# Editing a minibinder against a ribonuclease P protein

Target, the ribonuclease P protein component from Chthonomonadales (possibly one domain of it): MLPALNRLRKNRDFRTAYAKGRSHVHPLAVLYILKRRQTEDRLGKPVTGIRIGFVVSKKQGKAVVRNRIKRRLREAIRQGKTLGVTSNLDLIFVGRSGLKDASWSEIQTAIDDLLQRGGLKEARGASPDTNSP

Starting binder, a helical minibinder of 75 residues: GEEEEKELAEAAKKMVEKLAEEGVEEPEAILDHILDMAEEALEKGDENDPIIKFAYLVAANSPEFKKKLEELMAQ

The predicted pose of the binder on its target:
Amino acid sequence: MLPALNRLRKNRDFRTAYAKGRSHVHPLAVLYILKRRQTEDRLGKPVTGIRIGFVVSKKQGKAVVRNRIKRRLREAIRQGKTLGVTSNLDLIFVGRSGLKDASWSEIQTAIDDLLQRGGLKEARGASPDTNSP
Amino acid sequence: GEEEEKELAEAAKKMVEKLAEEGVEEPEAILDHILDMAEEALEKGDENDPIIKFAYLVAANSPEFKKKLEELMAQ
């Protein structure tokens, strides 16, 4: 489990990431990355850590299907080891239509690819068959 | 207020511009999420939720999205 992981929940935070973040596209999902420039919120309190949103639109299926997809995305990210980058980031994983039919292996590959292209996964010492010790 | 509305309009415009740069296929997933958020606000009876105004601003910059938003609002 990623330490200090918080979920993005507010519509404003999604809007900001979509408007100002950079994106990486995979056939199964899109990753938006927003580096928060402010280290404090509007009330002057520190903002730290990675916040992650998982989006699977209602168009992709019933709530049971969408929740299963979100759980698989969350687990793939947890296994991907996103630490080692500055922690003041908002991430949004937006599922595309093929995601509901994807195998677990395809989802893991997609998430690893997106995280690596986003500069969020350490490539040093990593291989497809091993976790970094 | 007026500052919040300017922020919403700027955000909507920037988002649409970025989606155009990224190509066609991934904008649909993002736009679908915006529709879902607007629908949820309407279901809660919060017609003044900023997401609804944001959706209209996106529609002003995206004919594809405008069509989808009109279908939602006609429900």
């Amino acid at each position: 489990m990623l330490p200090a992981l918080n979920r993005l929940r507010k519509n404003r935070d999604f809007r900001t990431a979509y408007a100002k973040g950079r994106s990486h596209v995979h056939p199964l999902a899109v990753l938006y990355i927003l580096k928060r420039r402010q280290t404090e919120d509007r009330l002057g309190k520190p903002v730290t850590g990675i916040r992650i949103g998982f989006v699977v639109s209602k168009k992709q299926g019933k709530a049971v299907v969408r929740n299963r997809i979100k759980r698989r995305l969350r687990e793939a990210i947890r296994q991907g080891k996103t630490l080692g980058v500055t922690s003041n980031l908002d991430l949004i994983f937006v599922g595309r239509s093929g995601l509901k039919d994807a195998s677990w292996s395809e989802i893991q590959t997609a998430i690893d690819d997106l995280l690596q292209r986003g500069g969020l996964k350490e490539a040093r010492g990593a291989s497809p068959d091993t976790n970094s010790p | 207020g007026e500052e919040e509305e300017k922020e919403l309009a700027e955000a909507a415009k920037k988002m649409v511009e970025k989606l155009a740069e990224e190509g066609v296929e991934e904008p649909e997933a993002i736009l679908d999420h915006i529709l879902d958020m607007a629908e949820e606000a309407l279901e809660k009876g919060d017609e003044n939720d900023p997401i609804i105004k944001f959706a209209y601003l996106v529609a002003a910059n995206s004919p594809e999205f405008k069509k989808k938003l009109e279908e939602l609002m006609a429900q």

The site spans a target helix bearing Asn11, Phe14, Arg15, Tyr18 and Ala19, strands bearing Val25, Val30, Tyr32, Val55 and Val94, and a polar, positively charged stretch from Ser57 to Lys59. The binder meets it mainly with helices 1 and 2, while helix 3 reaches target Arg15.

No experiment stands behind these structures or binding outcomes; all are computed predictions. Each variant is made from the best design so far, called the parent sequence, and compared with it.

## Helix 2 and its neighbours

Binder Met37 rests against target Asn11 and Phe14. What does Met37 to Gln do to affinity?

Result: Predicted affinity decreases sharply, and the binder can no longer be placed reliably. Gln is about as long as Met but ends in a polar amide, which probably makes a poor partner for the ring of target Phe14.

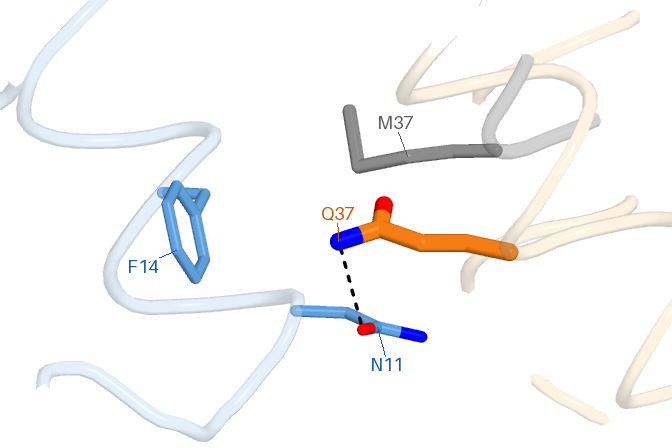
Binder Met37 to Gln, with the old side chain in gray, the new one in orange, and target Asn11 and Phe14 in blue. Dashes in these pictures mark polar contacts in a single prediction; the discussion ignores those that don't recur across predictions.

Binder His33 nestles among target Phe14, Tyr18 and Val55 and hydrogen-bonds to that tyrosine, while binder Ile51 touches target Arg15. Is the effect of His33 to Asp with Ile51 to Leu positive, negative, or null?

Result: Strongly negative in the prediction, with no dependable binding arrangement. Burying a carboxylate among aromatic and aliphatic groups is plausibly costly, though the two edits cannot be separated.

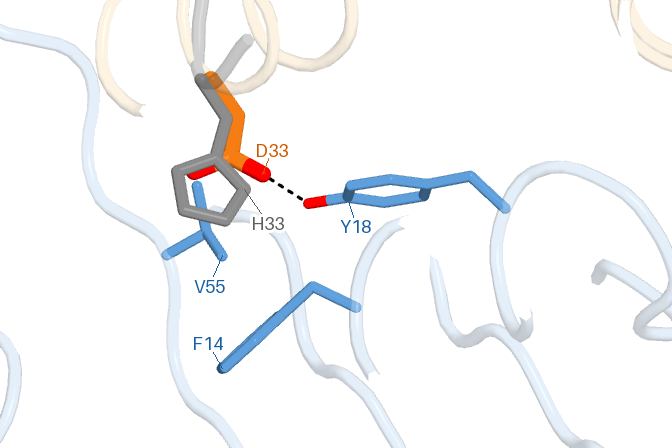
Binder His33 to Asp, with target Phe14, Tyr18 and Val55.

Binder Asp36 lies against target Ser57 and Lys58 and hydrogen-bonds to the lysine's backbone. Is Asp36 to Leu a neutral change?

Result: No, it is predicted to be detrimental. Leu makes no lasting contact, and the salt bridge from binder Asp32 to target Lys59 also disappears. This spot seems to need a hydrogen-bond acceptor, which Leu's side chain lacks.

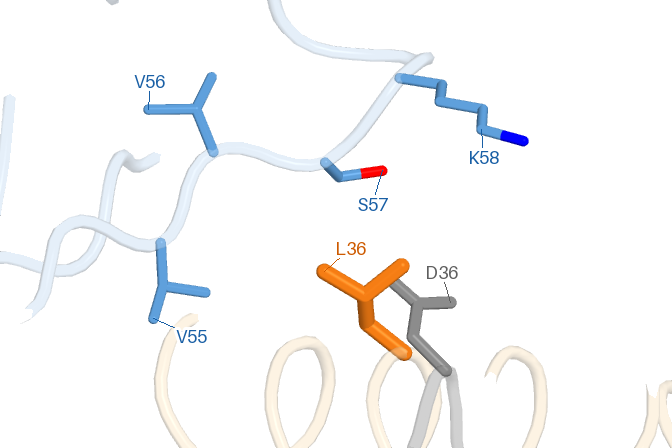
Binder Asp36 to Leu, with target Val55, Val56, Ser57 and Lys58.

Binder Asp32 pairs with target Lys59, and binder Phe54 leans on target Arg15. How does a variant with Asp32 to Ile and Phe54 to Trp compare with the parent sequence?

Result: It falls far short in predicted binding, and its placement is uncertain. The lost charge, the larger ring, or both could be responsible.

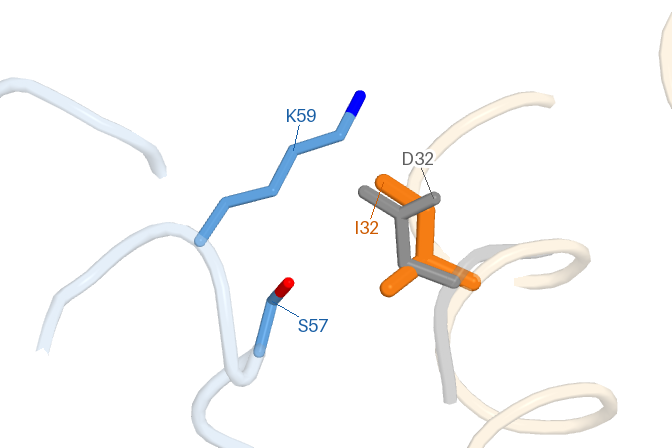
Binder Asp32 to Ile, with target Ser57 and Lys59.

## Around the end of helix 1

Binder Glu22 hydrogen-bonds to target Ser23. How does Glu22 to Asn stack up against the parent sequence?

Result: Ahead of it in predicted binding, so this variant becomes the parent sequence. Asn keeps the hydrogen bond, binder Ile30 gains contact with target Val30, and binder Met15 leaves target Ala19. A shorter side chain may make the same bond while letting nearby residues settle better.

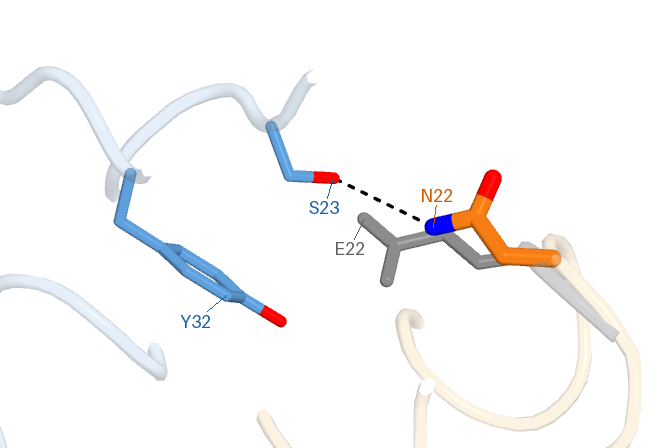
Binder Glu22 to Asn, with target Ser23 and Tyr32.

In this parent sequence, binder Glu26 hydrogen-bonds from a loop to target Tyr32, and binder Phe54 still meets target Arg15. What is the effect of Glu26 to Ala with Phe54 to Met?

Result: Computed affinity decreases greatly. Ala26 has no stable partner, although Met54 still touches target Arg15. The binder shifts, gaining salt bridges to target Arg12 and Arg96 but losing the bond from its Lys18 to the backbone of target Gly21. Losing a flat ring beside the arginine may matter, but neither edit is isolated.

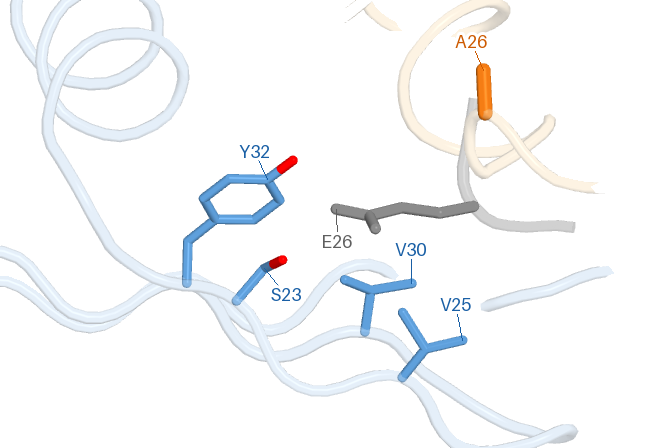
Binder Glu26 to Ala, with target Ser23, Val25, Val30 and Tyr32.

Binder Lys18 touches target Ala19 and hydrogen-bonds to the backbone from Ala19 to Gly21; binder Met37 covers target Asn11 and Phe14. Is Lys18 to Tyr with Met37 to Gln positive, negative, or null for affinity?

Result: Heavily negative, as modelled, and no trustworthy complex emerges. Gln37 has already done similar harm alone, so little can be concluded about Tyr18 in the binder.

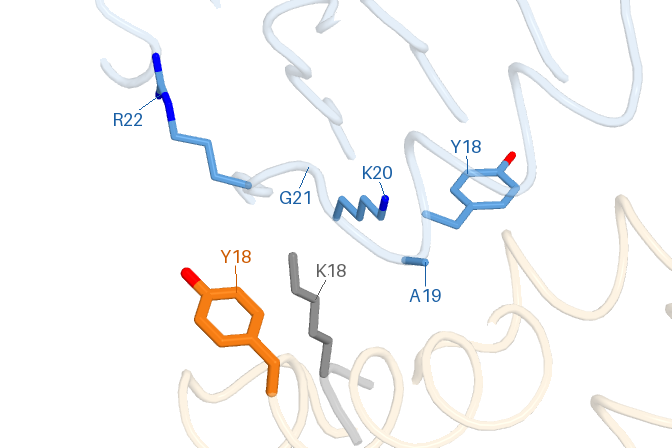
Binder Lys18 to Tyr, laid onto the earlier design's pose, with target residues Tyr18 through Arg22.

Binder Asn22 holds the hydrogen bond to target Ser23. Is Asn22 to Gln neutral as far as binding goes?

Result: No, predicted binding weakens. Gln keeps no consistent contact with the target. Since it offers the same amide on a chain one carbon longer, the position of that group appears to matter.

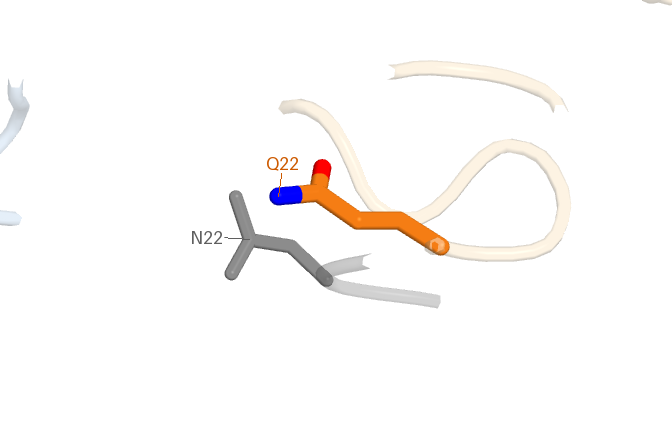
Binder Asn22 to Gln, with the old binder laid onto the new pose and no target residue near enough to draw.

## The middle of the site and the lysine edge

Binder His33 sits among target Phe14, Tyr18 and Val55, and binder Glu39 forms a salt bridge with target Lys58. How does His33 to Asp with Glu39 to Lys compare with the parent sequence?

Result: It falls well short, with a large predicted loss. Neither new residue holds on to the target, and in the shifted complex binder Asp36 trades its backbone bond with target Lys58 for a salt bridge. Removing a fitted ring and placing a positive charge near a lysine could both contribute.

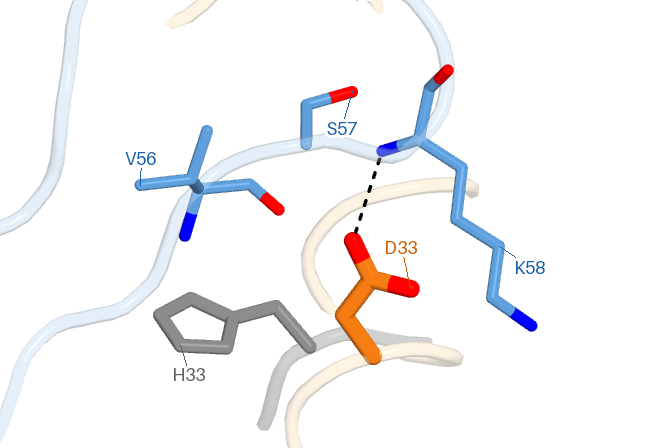
Binder His33 to Asp, with the old binder laid onto the new pose beside target Val56, Ser57 and Lys58.

Binder His33 supplies both packing and a hydrogen bond to target Tyr18. Where does His33 to Ile alone stand against the parent sequence?

Result: Far behind it in predicted binding. Ile touches target Tyr18, Val55, Val56 and Ser57, but misses Phe14 and cannot make the hydrogen bond. Binder Glu28 also loses its salt bridge to target Lys59. Hydrophobic bulk apparently cannot replace a flat ring with a polar edge.

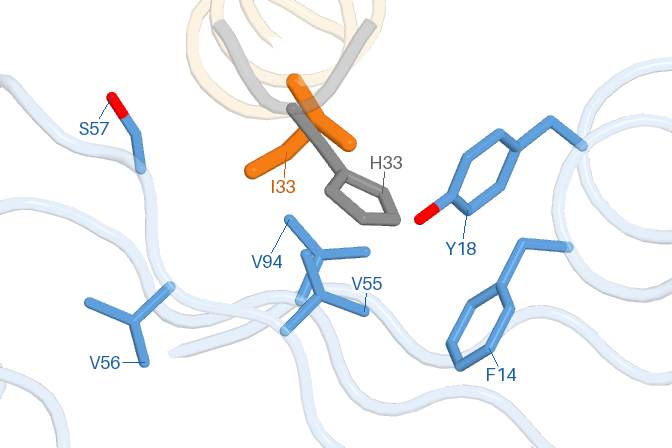
Binder His33 to Ile, with target Phe14, Tyr18, Val55, Val56, Ser57 and Val94.

Binder Ile30 fits against target Tyr18, Val30, Tyr32 and Val94, while binder Asp36 engages target Ser57 and Lys58. What do Ile30 to Asn and Asp36 to Tyr together do to affinity?

Result: Predicted affinity drops steeply. Asn30 still touches target Tyr18 and Val94 and hydrogen-bonds to Tyr32, but Tyr36 finds no regular partner. The binder moves, and its Glu39 loses the salt bridge to target Lys58. A polar group on a hydrophobic patch and the missing backbone bond are both plausible costs.

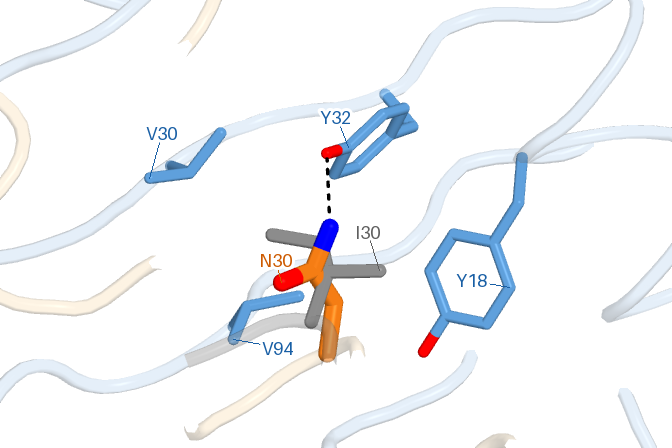
Binder Ile30 to Asn, with target Tyr18, Val30, Tyr32 and Val94.

## Across the target's helix and strands

Binder Lys18 bonds to the target backbone from Ala19 to Gly21, and binder Phe54 lies on target Arg15. Is the effect of Lys18 to Tyr with Phe54 to Trp positive, negative, or null?

Result: Very negative by computation. The new Tyr bonds to the backbone of target Ser23, and Trp touches target Arg15 and Ala19. The binder repositions, however, so its His33 no longer packs against target Tyr18 and its Asp36 loses the backbone bond. The larger residues may gain their contacts at the expense of helix 2.

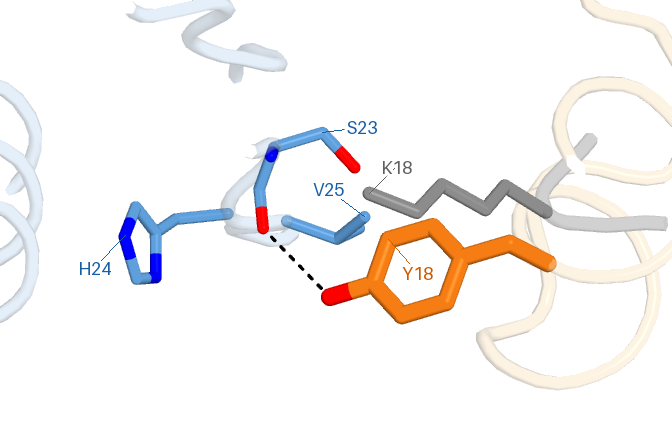
Binder Lys18 to Tyr, with the old binder laid onto the new pose beside target Ser23, His24 and Val25.

Binder Glu26 bonds to target Tyr32, and binder His33 contacts target Phe14, Tyr18 and Val55. Is Glu26 to Pro with His33 to Asp a neutral change?

Result: No, it is predicted to be highly detrimental, leaving no convincing docked position. Every variant carrying Asp33 fares badly, which casts suspicion on that edit, although proline could also distort the loop.

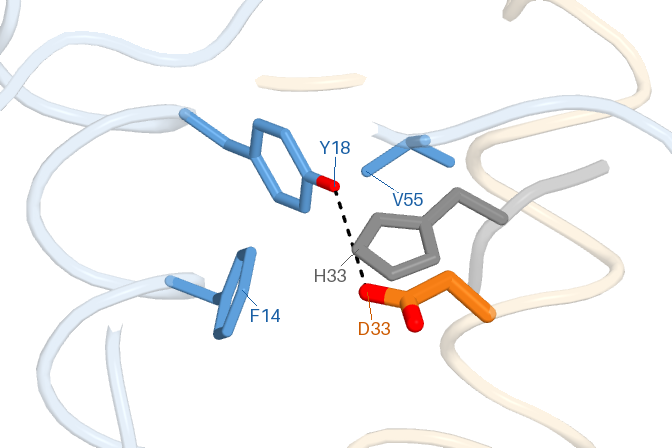
Binder His33 to Asp, with target Phe14, Tyr18 and Val55.

Binder Phe54 presses against target Arg15. How does Phe54 to Lys alone compare with the parent sequence?

Result: It falls far short in expected affinity, and the binder has no reliable placement. An aromatic ring can lie favorably along an arginine, whereas Lys probably gives up that packing and adds repulsion.

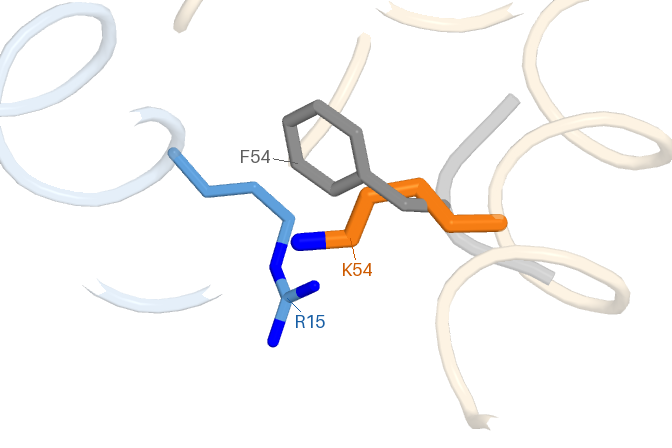
Binder Phe54 to Lys, with target Arg15.

Binder Lys14 contacts target Ala19, and binder Asp32 now only grazes target Ser57 and Lys59. How does Lys14 to Trp with Asp32 to Tyr stack up?

Result: Far behind the parent sequence in the prediction. Trp14 merely brushes target Ala19, while Tyr32 lies against target Lys59 and hydrogen-bonds to it. Binder Lys68 is also no longer near that like charge. These contacts do not explain so large a loss.

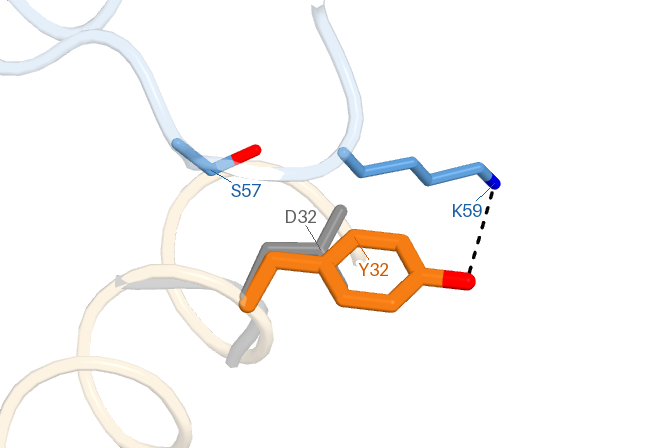
Binder Asp32 to Tyr, with target Ser57 and Lys59.

Binder Glu26 bonds to target Tyr32, whereas binder Leu57, in helix 3, has no persistent target contact. What is the effect of Glu26 to Lys with Leu57 to Ala?

Result: Predicted affinity increases, and both edits join the parent sequence. Neither new residue engages the target consistently. The binder shifts, gaining packing against target Ala19, Val25 and Lys59 while losing backbone bonds to target Gly21 and Lys58. The benefit may be indirect and cannot be assigned to either edit, but the bond to target Tyr32 appears dispensable.

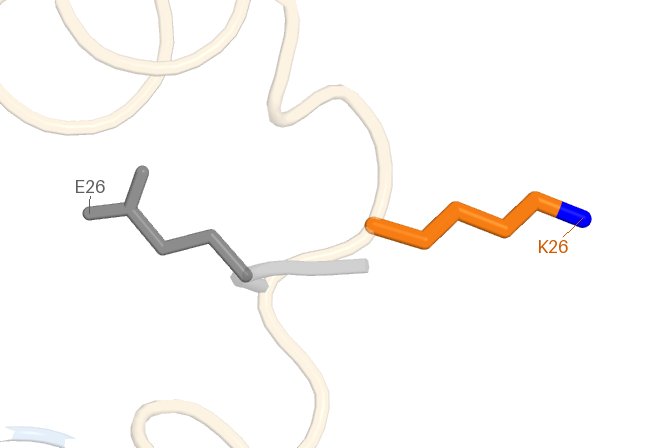
Binder Glu26 to Lys, with the old binder laid onto the new pose and no target residue near enough to draw.

Binder Met15 touches target Tyr18, and binder Ile30 touches target Tyr18, Tyr32 and Val94. Is Met15 to Val with Ile30 to Val positive, negative, or null?

Result: Positive for predicted affinity, and both edits are kept. Binder Val30 retains the same partners, and binder Val15 reaches target Ala19 as well as Tyr18. The pose adjusts, bringing binder Lys14 and Lys18 against target Ala19, while some contacts with target Val25 lapse. Smaller hydrophobic side chains may seat the helices better around target Tyr18, though their separate roles are unknown.

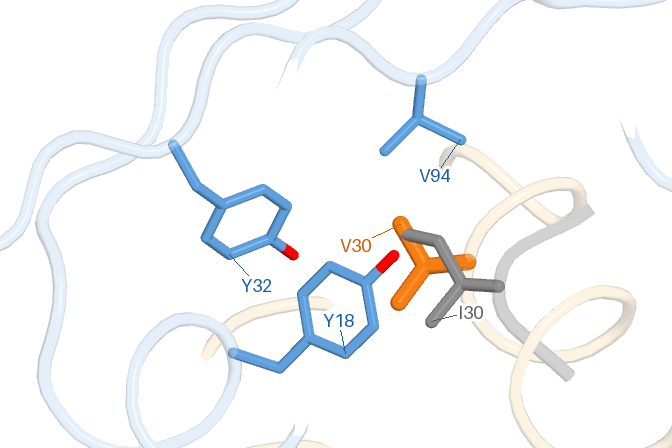
Binder Ile30 to Val, with target Tyr18, Tyr32 and Val94.

## The whole interface

The best design carries Met15 to Val, Glu22 to Asn, Glu26 to Lys, Ile30 to Val and Leu57 to Ala. It is predicted to bind far better than the starting binder, and its interface is modelled with confidence.

Final binder: GEEEEKELAEAAKKVVEKLAENGVEKPEAVLDHILDMAEEALEKGDENDPIIKFAYAVAANSPEFKKKLEELMAQ

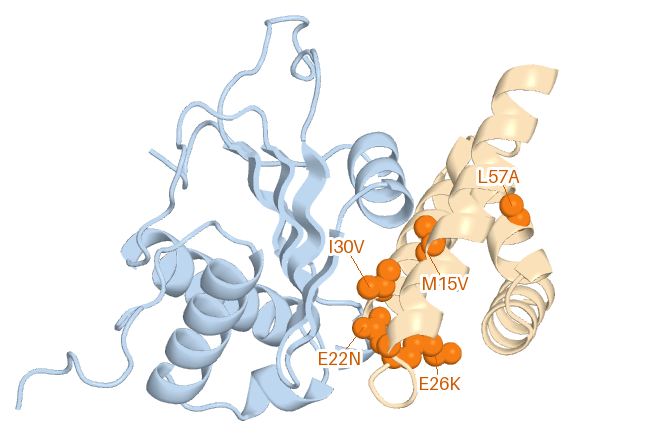
The final complex, with the target in pale blue, the binder in pale orange, and side chains that differ from the start as orange spheres.

## What this target wants from a binder

The predictions favor an interface built on binder helix 2. His33 provides a hydrogen-bonding ring beside target Phe14 and Tyr18, Met37 a nonpolar chain against target Phe14, and Asp36 a short acceptor for the backbone of target Lys58. From helix 3, Phe54 offers a ring to target Arg15. A lone substitution at each of these positions lowers predicted binding.

Around them, the predictions favor Asn over the longer Glu or Gln at binder position 22, although its bond to target Ser23 is not evident in the final complex. Paired edits give less direct support for compact hydrophobic residues at binder positions 15 and 30, Lys18 near the target backbone at Gly21, and Glu39 opposite target Lys58.

They argue against Asp or Ile at binder position 33, Leu at 36, Gln at 37 and Lys at 54. Every variant introducing Trp or Tyr also fares much worse, though always with two edits at once. New contacts alone are a poor guide: the predicted gains come with mostly smaller side chains and with His33, Asp36, Met37 and Phe54 left in place.